The target was a STAS/SEC14 domain-containing protein from Spirosomataceae.

Target sequence: MNSSLSALFHEAERLDNRSLDALIANILSLRIQRETPDNQKKEAFLLKKINKSLSIDQIERFKVLNQKRLDETISAEEYAELLILLDKIEKLNVSRLKYLTSLARLRQVTVRELMKQLGISGSLNG

Starting minibinder sequence: MEEGEDEEERERRRRRIQDKFFTLRRTFRQALIALIELEEEFEENGNDEGAEIVEKIIEGFFELWDILDRIVRRALEEA

The two are predicted to dock like this:
């Protein structure tokens, strides 16, 4: 139980039964509000953003350019193109972190736990 | 081959700028990951005050990221 939950529990322990019942009703109302169609739409939007990637053409071009870099046959112009693709990859990676953080908050879980829910293994670096 | 020296110098400068911004973006992303992990460690240990502070820092980093993105785009267009 985290410190915020512990503090809430201690305050709830001090309530009389009538006040505790009112708190329970308000908590249930809040939970119902979170399961509204609007929250489902927000979740779908966030999932779409998290799964966004380079286009198929960009992925194939990246694979070709990266292989040329490894083979040391890449031209200066091709290297400049590779840098542009790498920058786009980093932008997508940061955007994914932003939307993972938002979805984790919506589901009330940690980012680590959310990644397990989505089937994303490994570290956030990867 | 003509005035290519000046244009080649401009192209090399643009490439150097791109390389520096890529490095900056990657470093920024790594810092964000560390902050996210730190917030979660605070939450798991019951330190909600620390987690809340780190959460605000993370929000600030996303705001700075948006500014960086605009600056990089402008610099590449003008280089």
């Amino acid at each position: 139980m985290n410190s915020s939950l512990s503090a809430l529990f201690h305050e709830a322990e001090r309530l009389d039964n009538r006040s505790l019942d009112a708190l329970i009703a308000n908590i249930l109302s809040l939970r119902i509000q979170r399961e509204t169609p609007d929250n489902q739409k927000k979740e779908a939007f966030l999932l779409k953003k998290i799964n966004k990637s380079l286009s198929i053409d960009q992925i194939e071009r990246f694979k070709v350019l990266n292989q040329k870099r490894l083979d040391e046959t890449i031209s200066a112009e091709e290297y400049a193109e590779l840098l542009i693709l790498l920058d786009k990859i980093e932008k997508l990676n940061v955007s994914r972190l932003k939307y993972l953080t938002s979805l984790a908050r919506l589901r009330q879980v940690t980012v680590r736990e959310l990644m397990k829910q989505l089937g994303i293994s490994g570290s956030l670096n990867g | 081959m003509e005035e290519g020296e000046d244009e080649e110098e401009r192209e090399r400068r643009r490439r150097r700028i791109q390389d520096k911004f890529f490095t900056l973006r990657r470093t920024f992303r790594q810092a964000l990951i560390a902050l996210i992990e730190l917030e979660e460690e605070f939450e798991e240990n019951g330190n909600d005050e620390g987690a809340e502070i780190v959460e605000k820092i993370i929000e600030g980093f996303f705001e700075l990221w948006d500014i960086l993105d605009r600056i990089v785009r402008r610099a590449l267009e003008e280089a």

All structures and binding effects described here are computed predictions that only experiments could confirm.

The L32M mutant was predicted to bind about as well as the starting design, and leucine was retained. On the binder's first helix, L32 had rested against target L97, whereas methionine only grazed it. Binder R25 and F28 picked up contacts with target V94, while binder I33 and W65 lost theirs with target N125 and K91, respectively. These rearrangements may have offset one another.

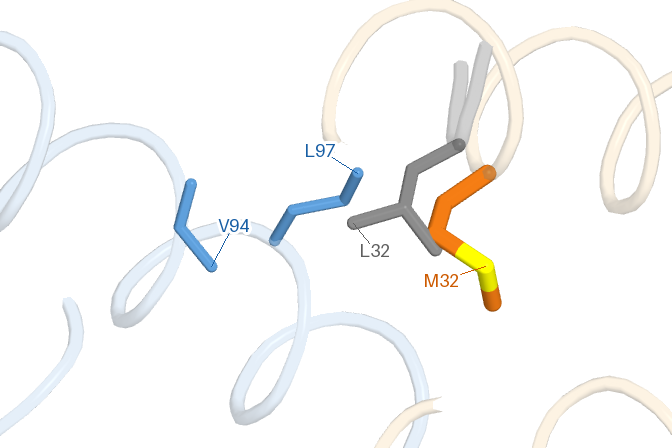
L32M is shown near target V94 and L97, with the old side chain in gray, the new one in orange and target residues in blue. In every panel, a dashed line is a polar contact in that particular model; some don't hold up in repeat predictions, and the text doesn't count them.

E40D gave a predicted gain and became the best design so far. Like the glutamate before it, this aspartate late in the first helix lay against target T110 and V111 and hydrogen-bonded to the backbone of target V111 and R112. What was new was a salt bridge from neighboring binder E41 to target R112. Aspartate is one methylene shorter, so it may have held the same backbone site in a geometry that let its neighbor reach the arginine.

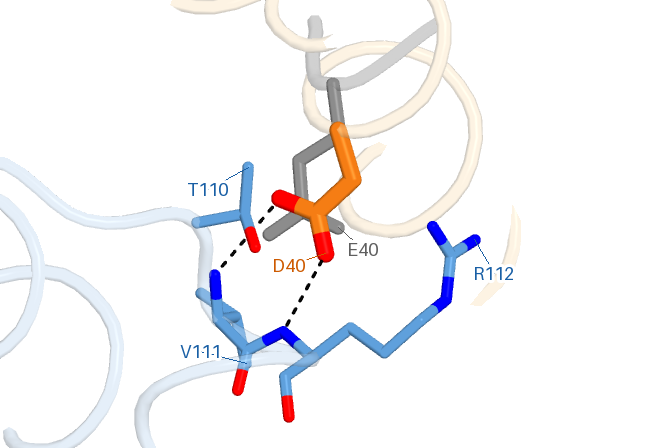
E40D is shown beside target T110, V111 and R112.

Adding R29I produced a further predicted gain, and the mutation was carried forward. In the middle of the first helix, arginine had contacted target E90, N93 and V94 and formed a salt bridge with E90. Isoleucine stayed against E90 and V94, while binder R25 took over the salt bridge. A compact hydrophobic side chain probably suited the surface around the target's valine better, at little cost because the glutamate still had a charged partner.

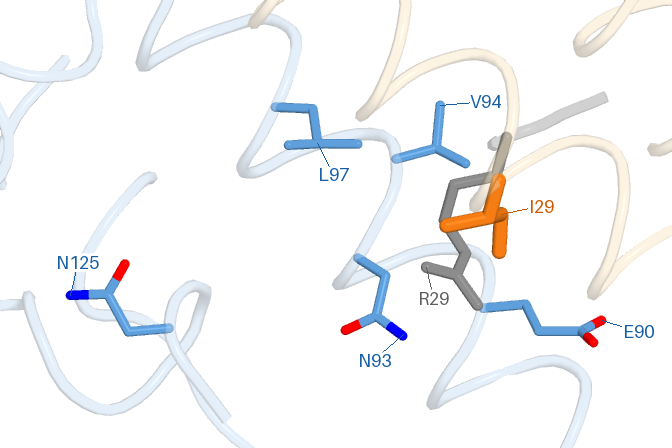
R29I is shown among target E90, N93, V94, L97 and N125.

E55A left predicted binding essentially unchanged from that of E40D+R29I and was not adopted. The glutamate, on the second helix, had leaned on target R105 and formed a salt bridge with it, while alanine made no lasting contact with the target. The bridge may have been worth little, as is common for ion pairs that compete with water.

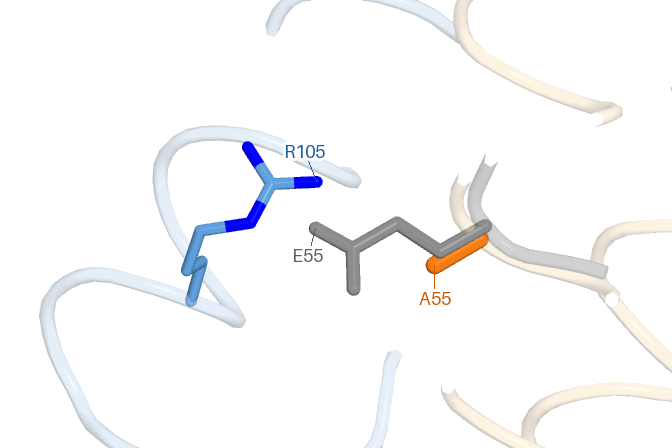
E55A is shown opposite target R105.

The F22M mutant was expected to be a stronger binder, making E40D+R29I+F22M the best design so far. At this first-helix position, methionine met target R69 and L86 just as phenylalanine had, and elsewhere binder W65 came into contact with target K91. A flexible side chain may have fitted this patch more comfortably than a rigid ring, although the unchanged partners of position 22 left the cause uncertain.

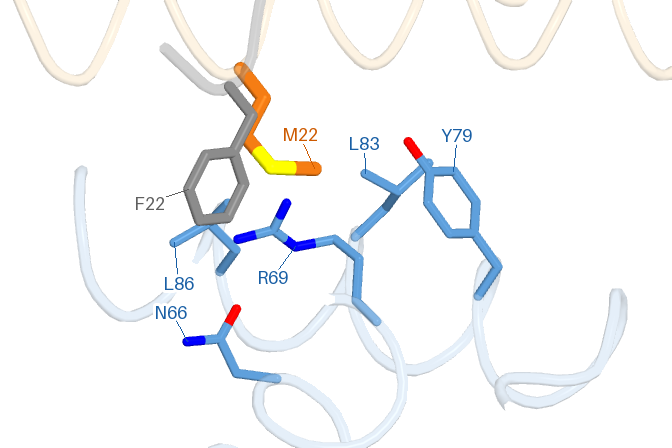
F22M is shown with target N66, R69, Y79, L83 and L86.

With E37N, the prediction hardly moved, so glutamate stayed. This first-helix residue had only brushed target L124, and asparagine made similarly faint contact with target L124 and R112. The position appeared to lie on the rim of the interface, where a negative charge offered no evident advantage over a neutral amide.

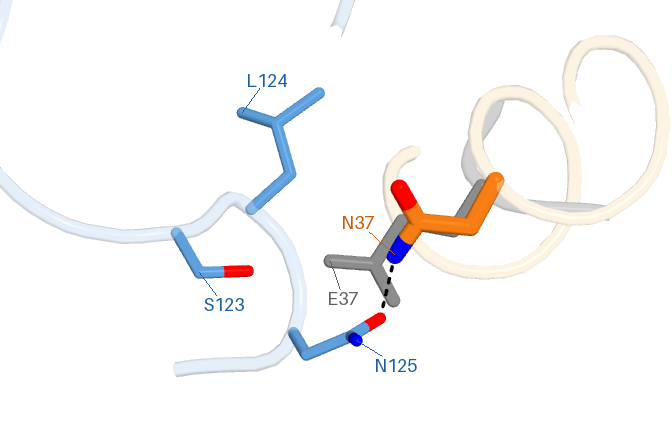
E37N is shown near target S123, L124 and N125.

R14K brought neither a predicted gain nor a loss and was set aside. Neither arginine nor lysine at this position early in the first helix made sustained contact with the target. Exchanging one positive side chain for another away from the interface presumably changed little that the target could sense.

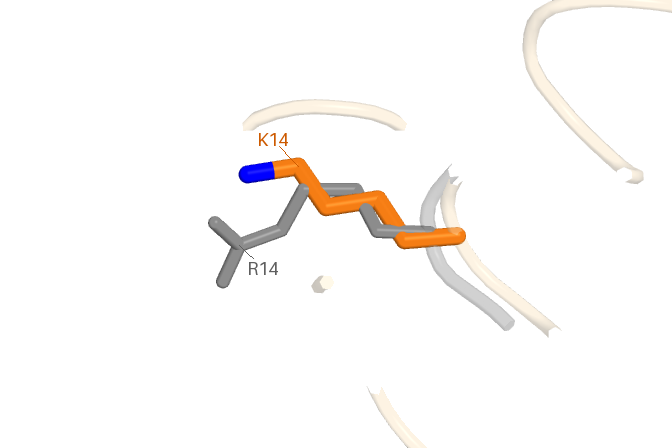
R14K is shown with no target residue close enough to be drawn.

The I58L mutant was expected to bind on a par with the best design so far and was not kept. Isoleucine on the second helix had no stable target partner, and leucine just reached target T101 and R105. Elsewhere, binder M22 met target L83, binder L32 met target V94, and binder E39 formed a salt bridge with target R105, while binder W65 parted from target K91. Extra contacts in the model thus did not amount to a better design.

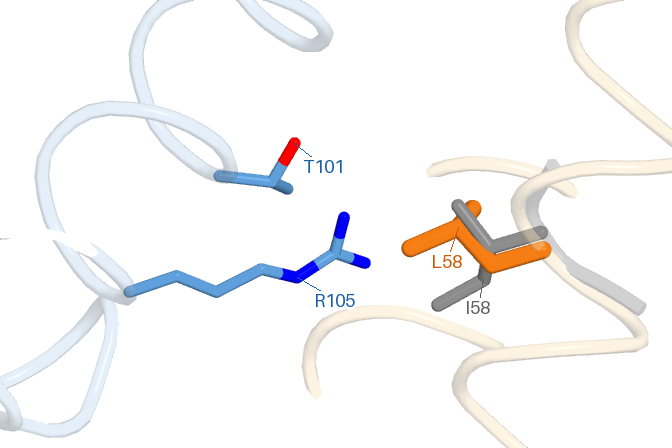
I58L is shown next to target T101 and R105.

W65F led to a predicted loss, and tryptophan was retained. From the second helix, the tryptophan had spanned target E90, K91 and V94, but phenylalanine reached only V94. New contacts from binder M22 to target L83 and from binder R25 to target E90 did not compensate. The larger indole probably mattered because it could cover both the valine and the aliphatic stems of the charged residues beside it.

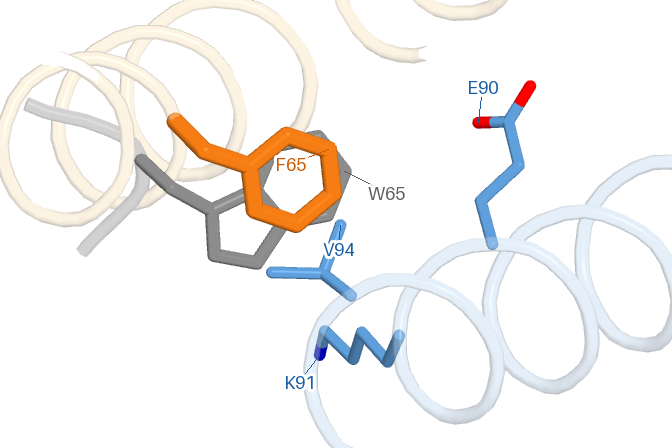
W65F is shown against target E90, K91 and V94.

For D69S, predicted binding stayed level, and the mutation was dropped. This second-helix aspartate had formed a salt bridge with target K91 but also sat near the like charge of target D87. Serine barely reached K91, so the loss of an attraction may have been balanced by relief from a repulsion. Binder R15 also gained a hydrogen bond to the backbone of target S75, and binder M22 touched target L83, while binder W65 lost contact with target K91.

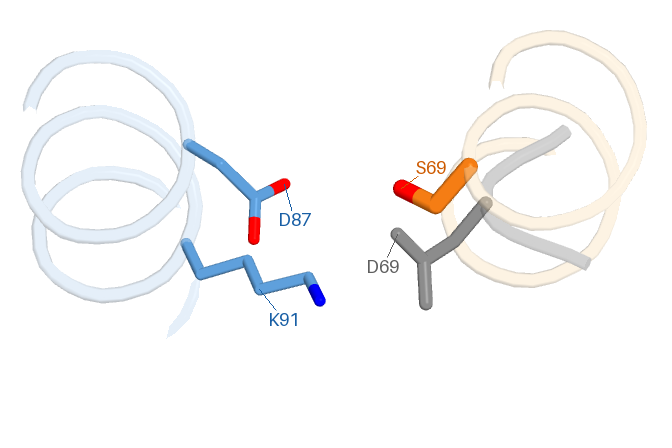
D69S is shown alongside target D87 and K91.

E55A, tried again with F22M now present, once more made no appreciable difference to predicted binding and was left out. Alanine gave up the salt bridge to target R105 and kept only a glancing contact with it. This time binder E39 paired with the arginine, which suggested that other acidic residues could stand in for binder E55.

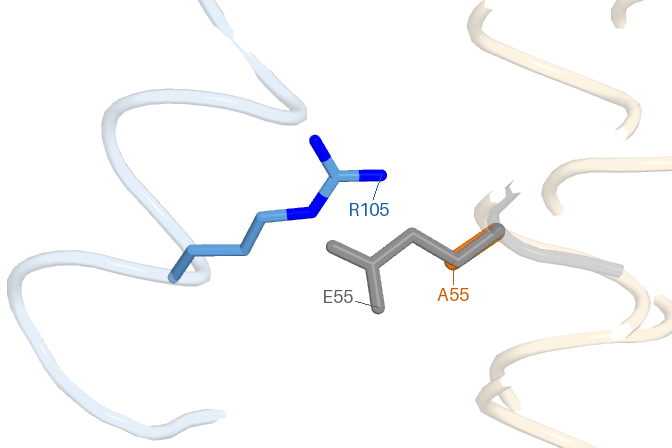
E55A is shown with target R105.

F62A caused a large predicted loss and was rejected. The phenylalanine had extended from the second helix onto target V94, L97 and K98, a patch whose aliphatic side chains and lysine stem suit an aromatic ring. With alanine, the binder could not be placed reliably on the target, so there were no new contacts to interpret. The likeliest explanation was that removing the ring emptied a central part of the hydrophobic interface.

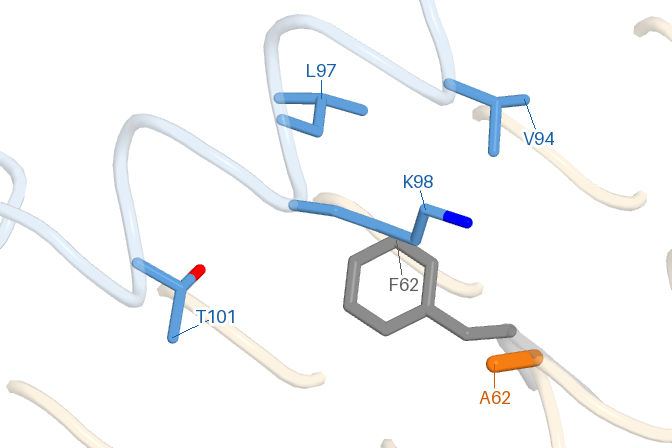
F62A is shown amid target V94, L97, K98 and T101.

R25K was predicted to be neutral, and arginine remained. On the first helix, R25 had formed salt bridges with target D87 and E90. Lysine lay along E90 and preserved that bridge alone, and binder W65 lost its contact with target K91. A positive charge paired with target E90 seemed sufficient here, even without arginine's broader reach.

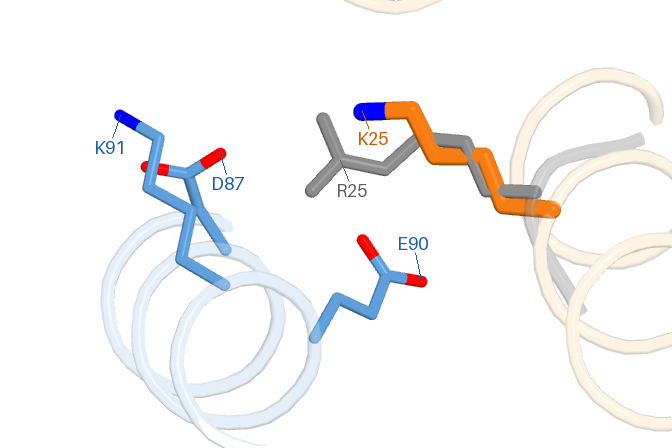
R25K is shown near target D87, E90 and K91.

The E43Q mutant was expected to be neither a stronger nor a weaker binder and was not taken forward. Near the end of the first helix, glutamate had only skimmed target T110, whereas glutamine settled against it. Closer contact with this loop residue apparently added little, and the negative charge seemed dispensable.

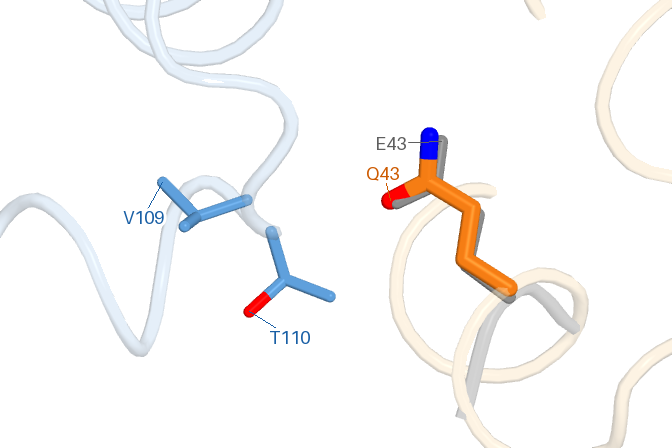
E43Q is shown beside target V109 and T110.

Predicted binding held steady with L76M, so the best design so far kept its leucine. Located late in the second helix, that leucine had made no persistent target contact. Methionine made marginal contact with target L83, which binder M22 now also touched. The longer side chain probably buried too little additional surface to matter.

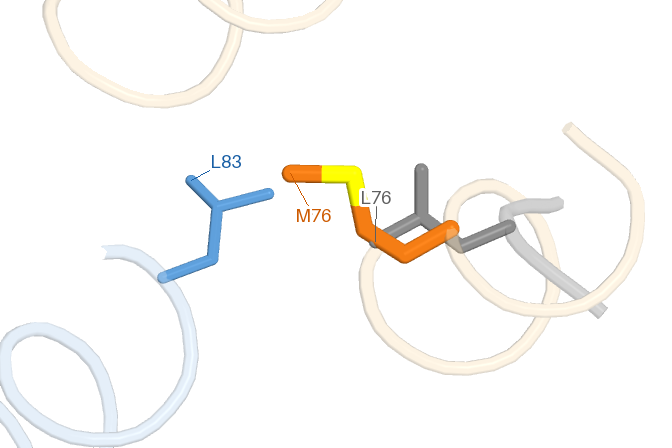
L76M is shown next to target L83.

The R25I mutant was expected to be a weaker binder and was discarded. Isoleucine still touched target E90 but could not reproduce arginine's salt bridges to target D87 and E90. Added contacts from binder M22 and L76 to target L83 did not make up the difference. Since lysine had been tolerated here, the loss pointed to positive charge as the useful property opposite this acidic patch.

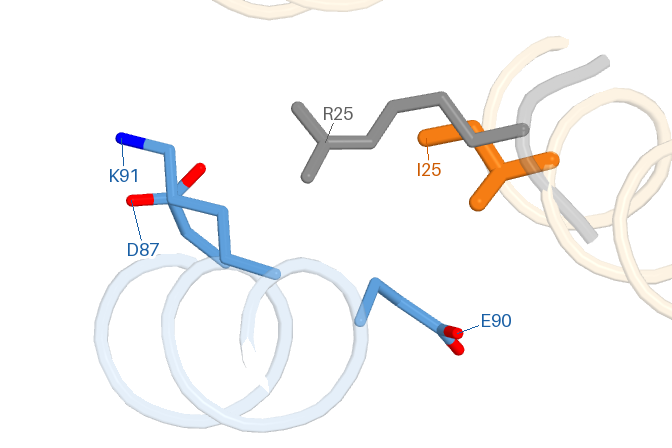
R25I is shown with target D87, E90 and K91.

I29H resulted in a large predicted loss, and isoleucine stayed. Histidine contacted target N93 in place of target E90 and V94. The salt bridge from binder R25 to target E90 disappeared, as did the contact between binder W65 and target K91, although binder L32 reached target V94. The flat, polar ring probably fitted poorly where the aliphatic side chain had been and disturbed the neighboring interactions.

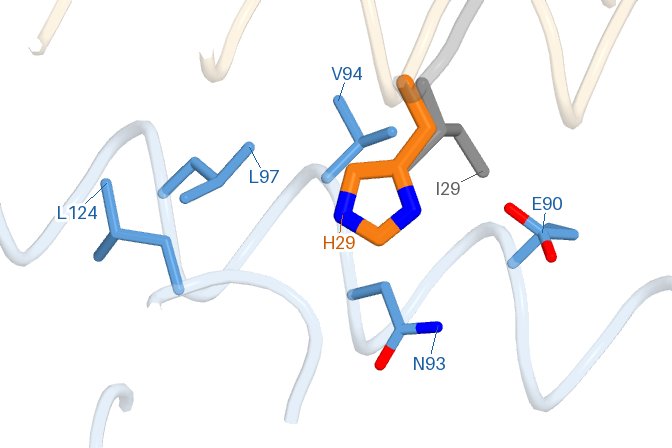
I29H is shown among target E90, N93, V94, L97 and L124.

The I29R mutant, which restored the starting residue, was expected to be a much weaker binder and was not kept. Arginine again contacted target E90, N93 and V94 and recovered its salt bridge to E90, but binder R25 lost its own bridge to that glutamate. Farther away, binder Q18 separated from target Y79 and binder M22 from target R69. The arginines may have competed for one partner and shifted the helix. The loss was more pronounced than the earlier gain from R29I, possibly because the design now included F22M.

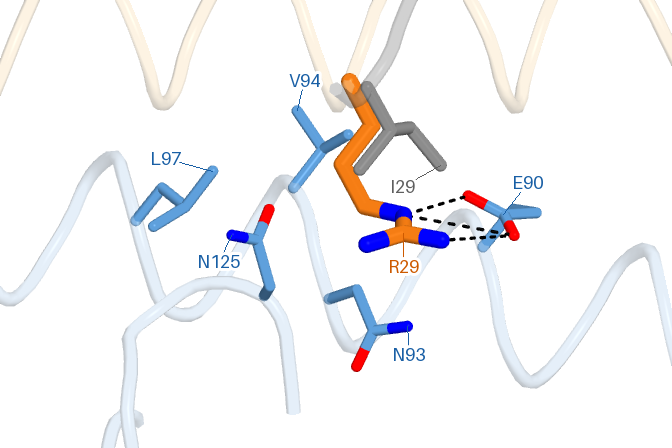
I29R is shown with target E90, N93, V94, L97 and N125.

The best design overall was E40D+R29I+F22M, which had a confidently modelled interface and showed a large predicted gain over the start.

Final sequence: MEEGEDEEERERRRRRIQDKFMTLRRTFIQALIALIELEDEFEENGNDEGAEIVEKIIEGFFELWDILDRIVRRALEEA

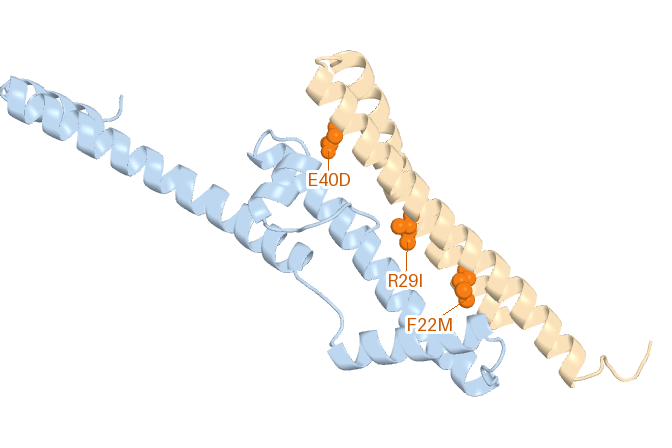
The whole final complex is shown with the target in pale blue, the binder in pale orange and the side chains that differ from the start as orange spheres.

Taken together, the predictions favored a binder that covered target V94 and L97 and their surroundings with hydrophobic side chains. On the second helix, this meant a bulky ring at position 62 and tryptophan rather than phenylalanine at 65. On the first helix, it meant a compact aliphatic residue such as isoleucine at 29. Binder L32, I33 and I36 also lay against target L97, although only position 32 was varied, and it tolerated methionine.

Around that core, the predictions favored methionine over phenylalanine at binder position 22, facing target R69 and L86, and arginine or lysine at 25, facing target E90. They also preferred aspartate to glutamate at binder position 40, against the backbone of target V111 and R112, with binder E41 and E44 pairing with that arginine's side chain. Binder positions 14, 37, 43, 55, 58, 69 and 76 accepted the substitutions tried with little predicted effect, even where a salt bridge was removed. The changes to avoid, on these predictions, were shrinking the aromatic residues at binder positions 62 and 65, replacing the positive charge at 25 with a hydrophobic side chain, and placing histidine or arginine at 29.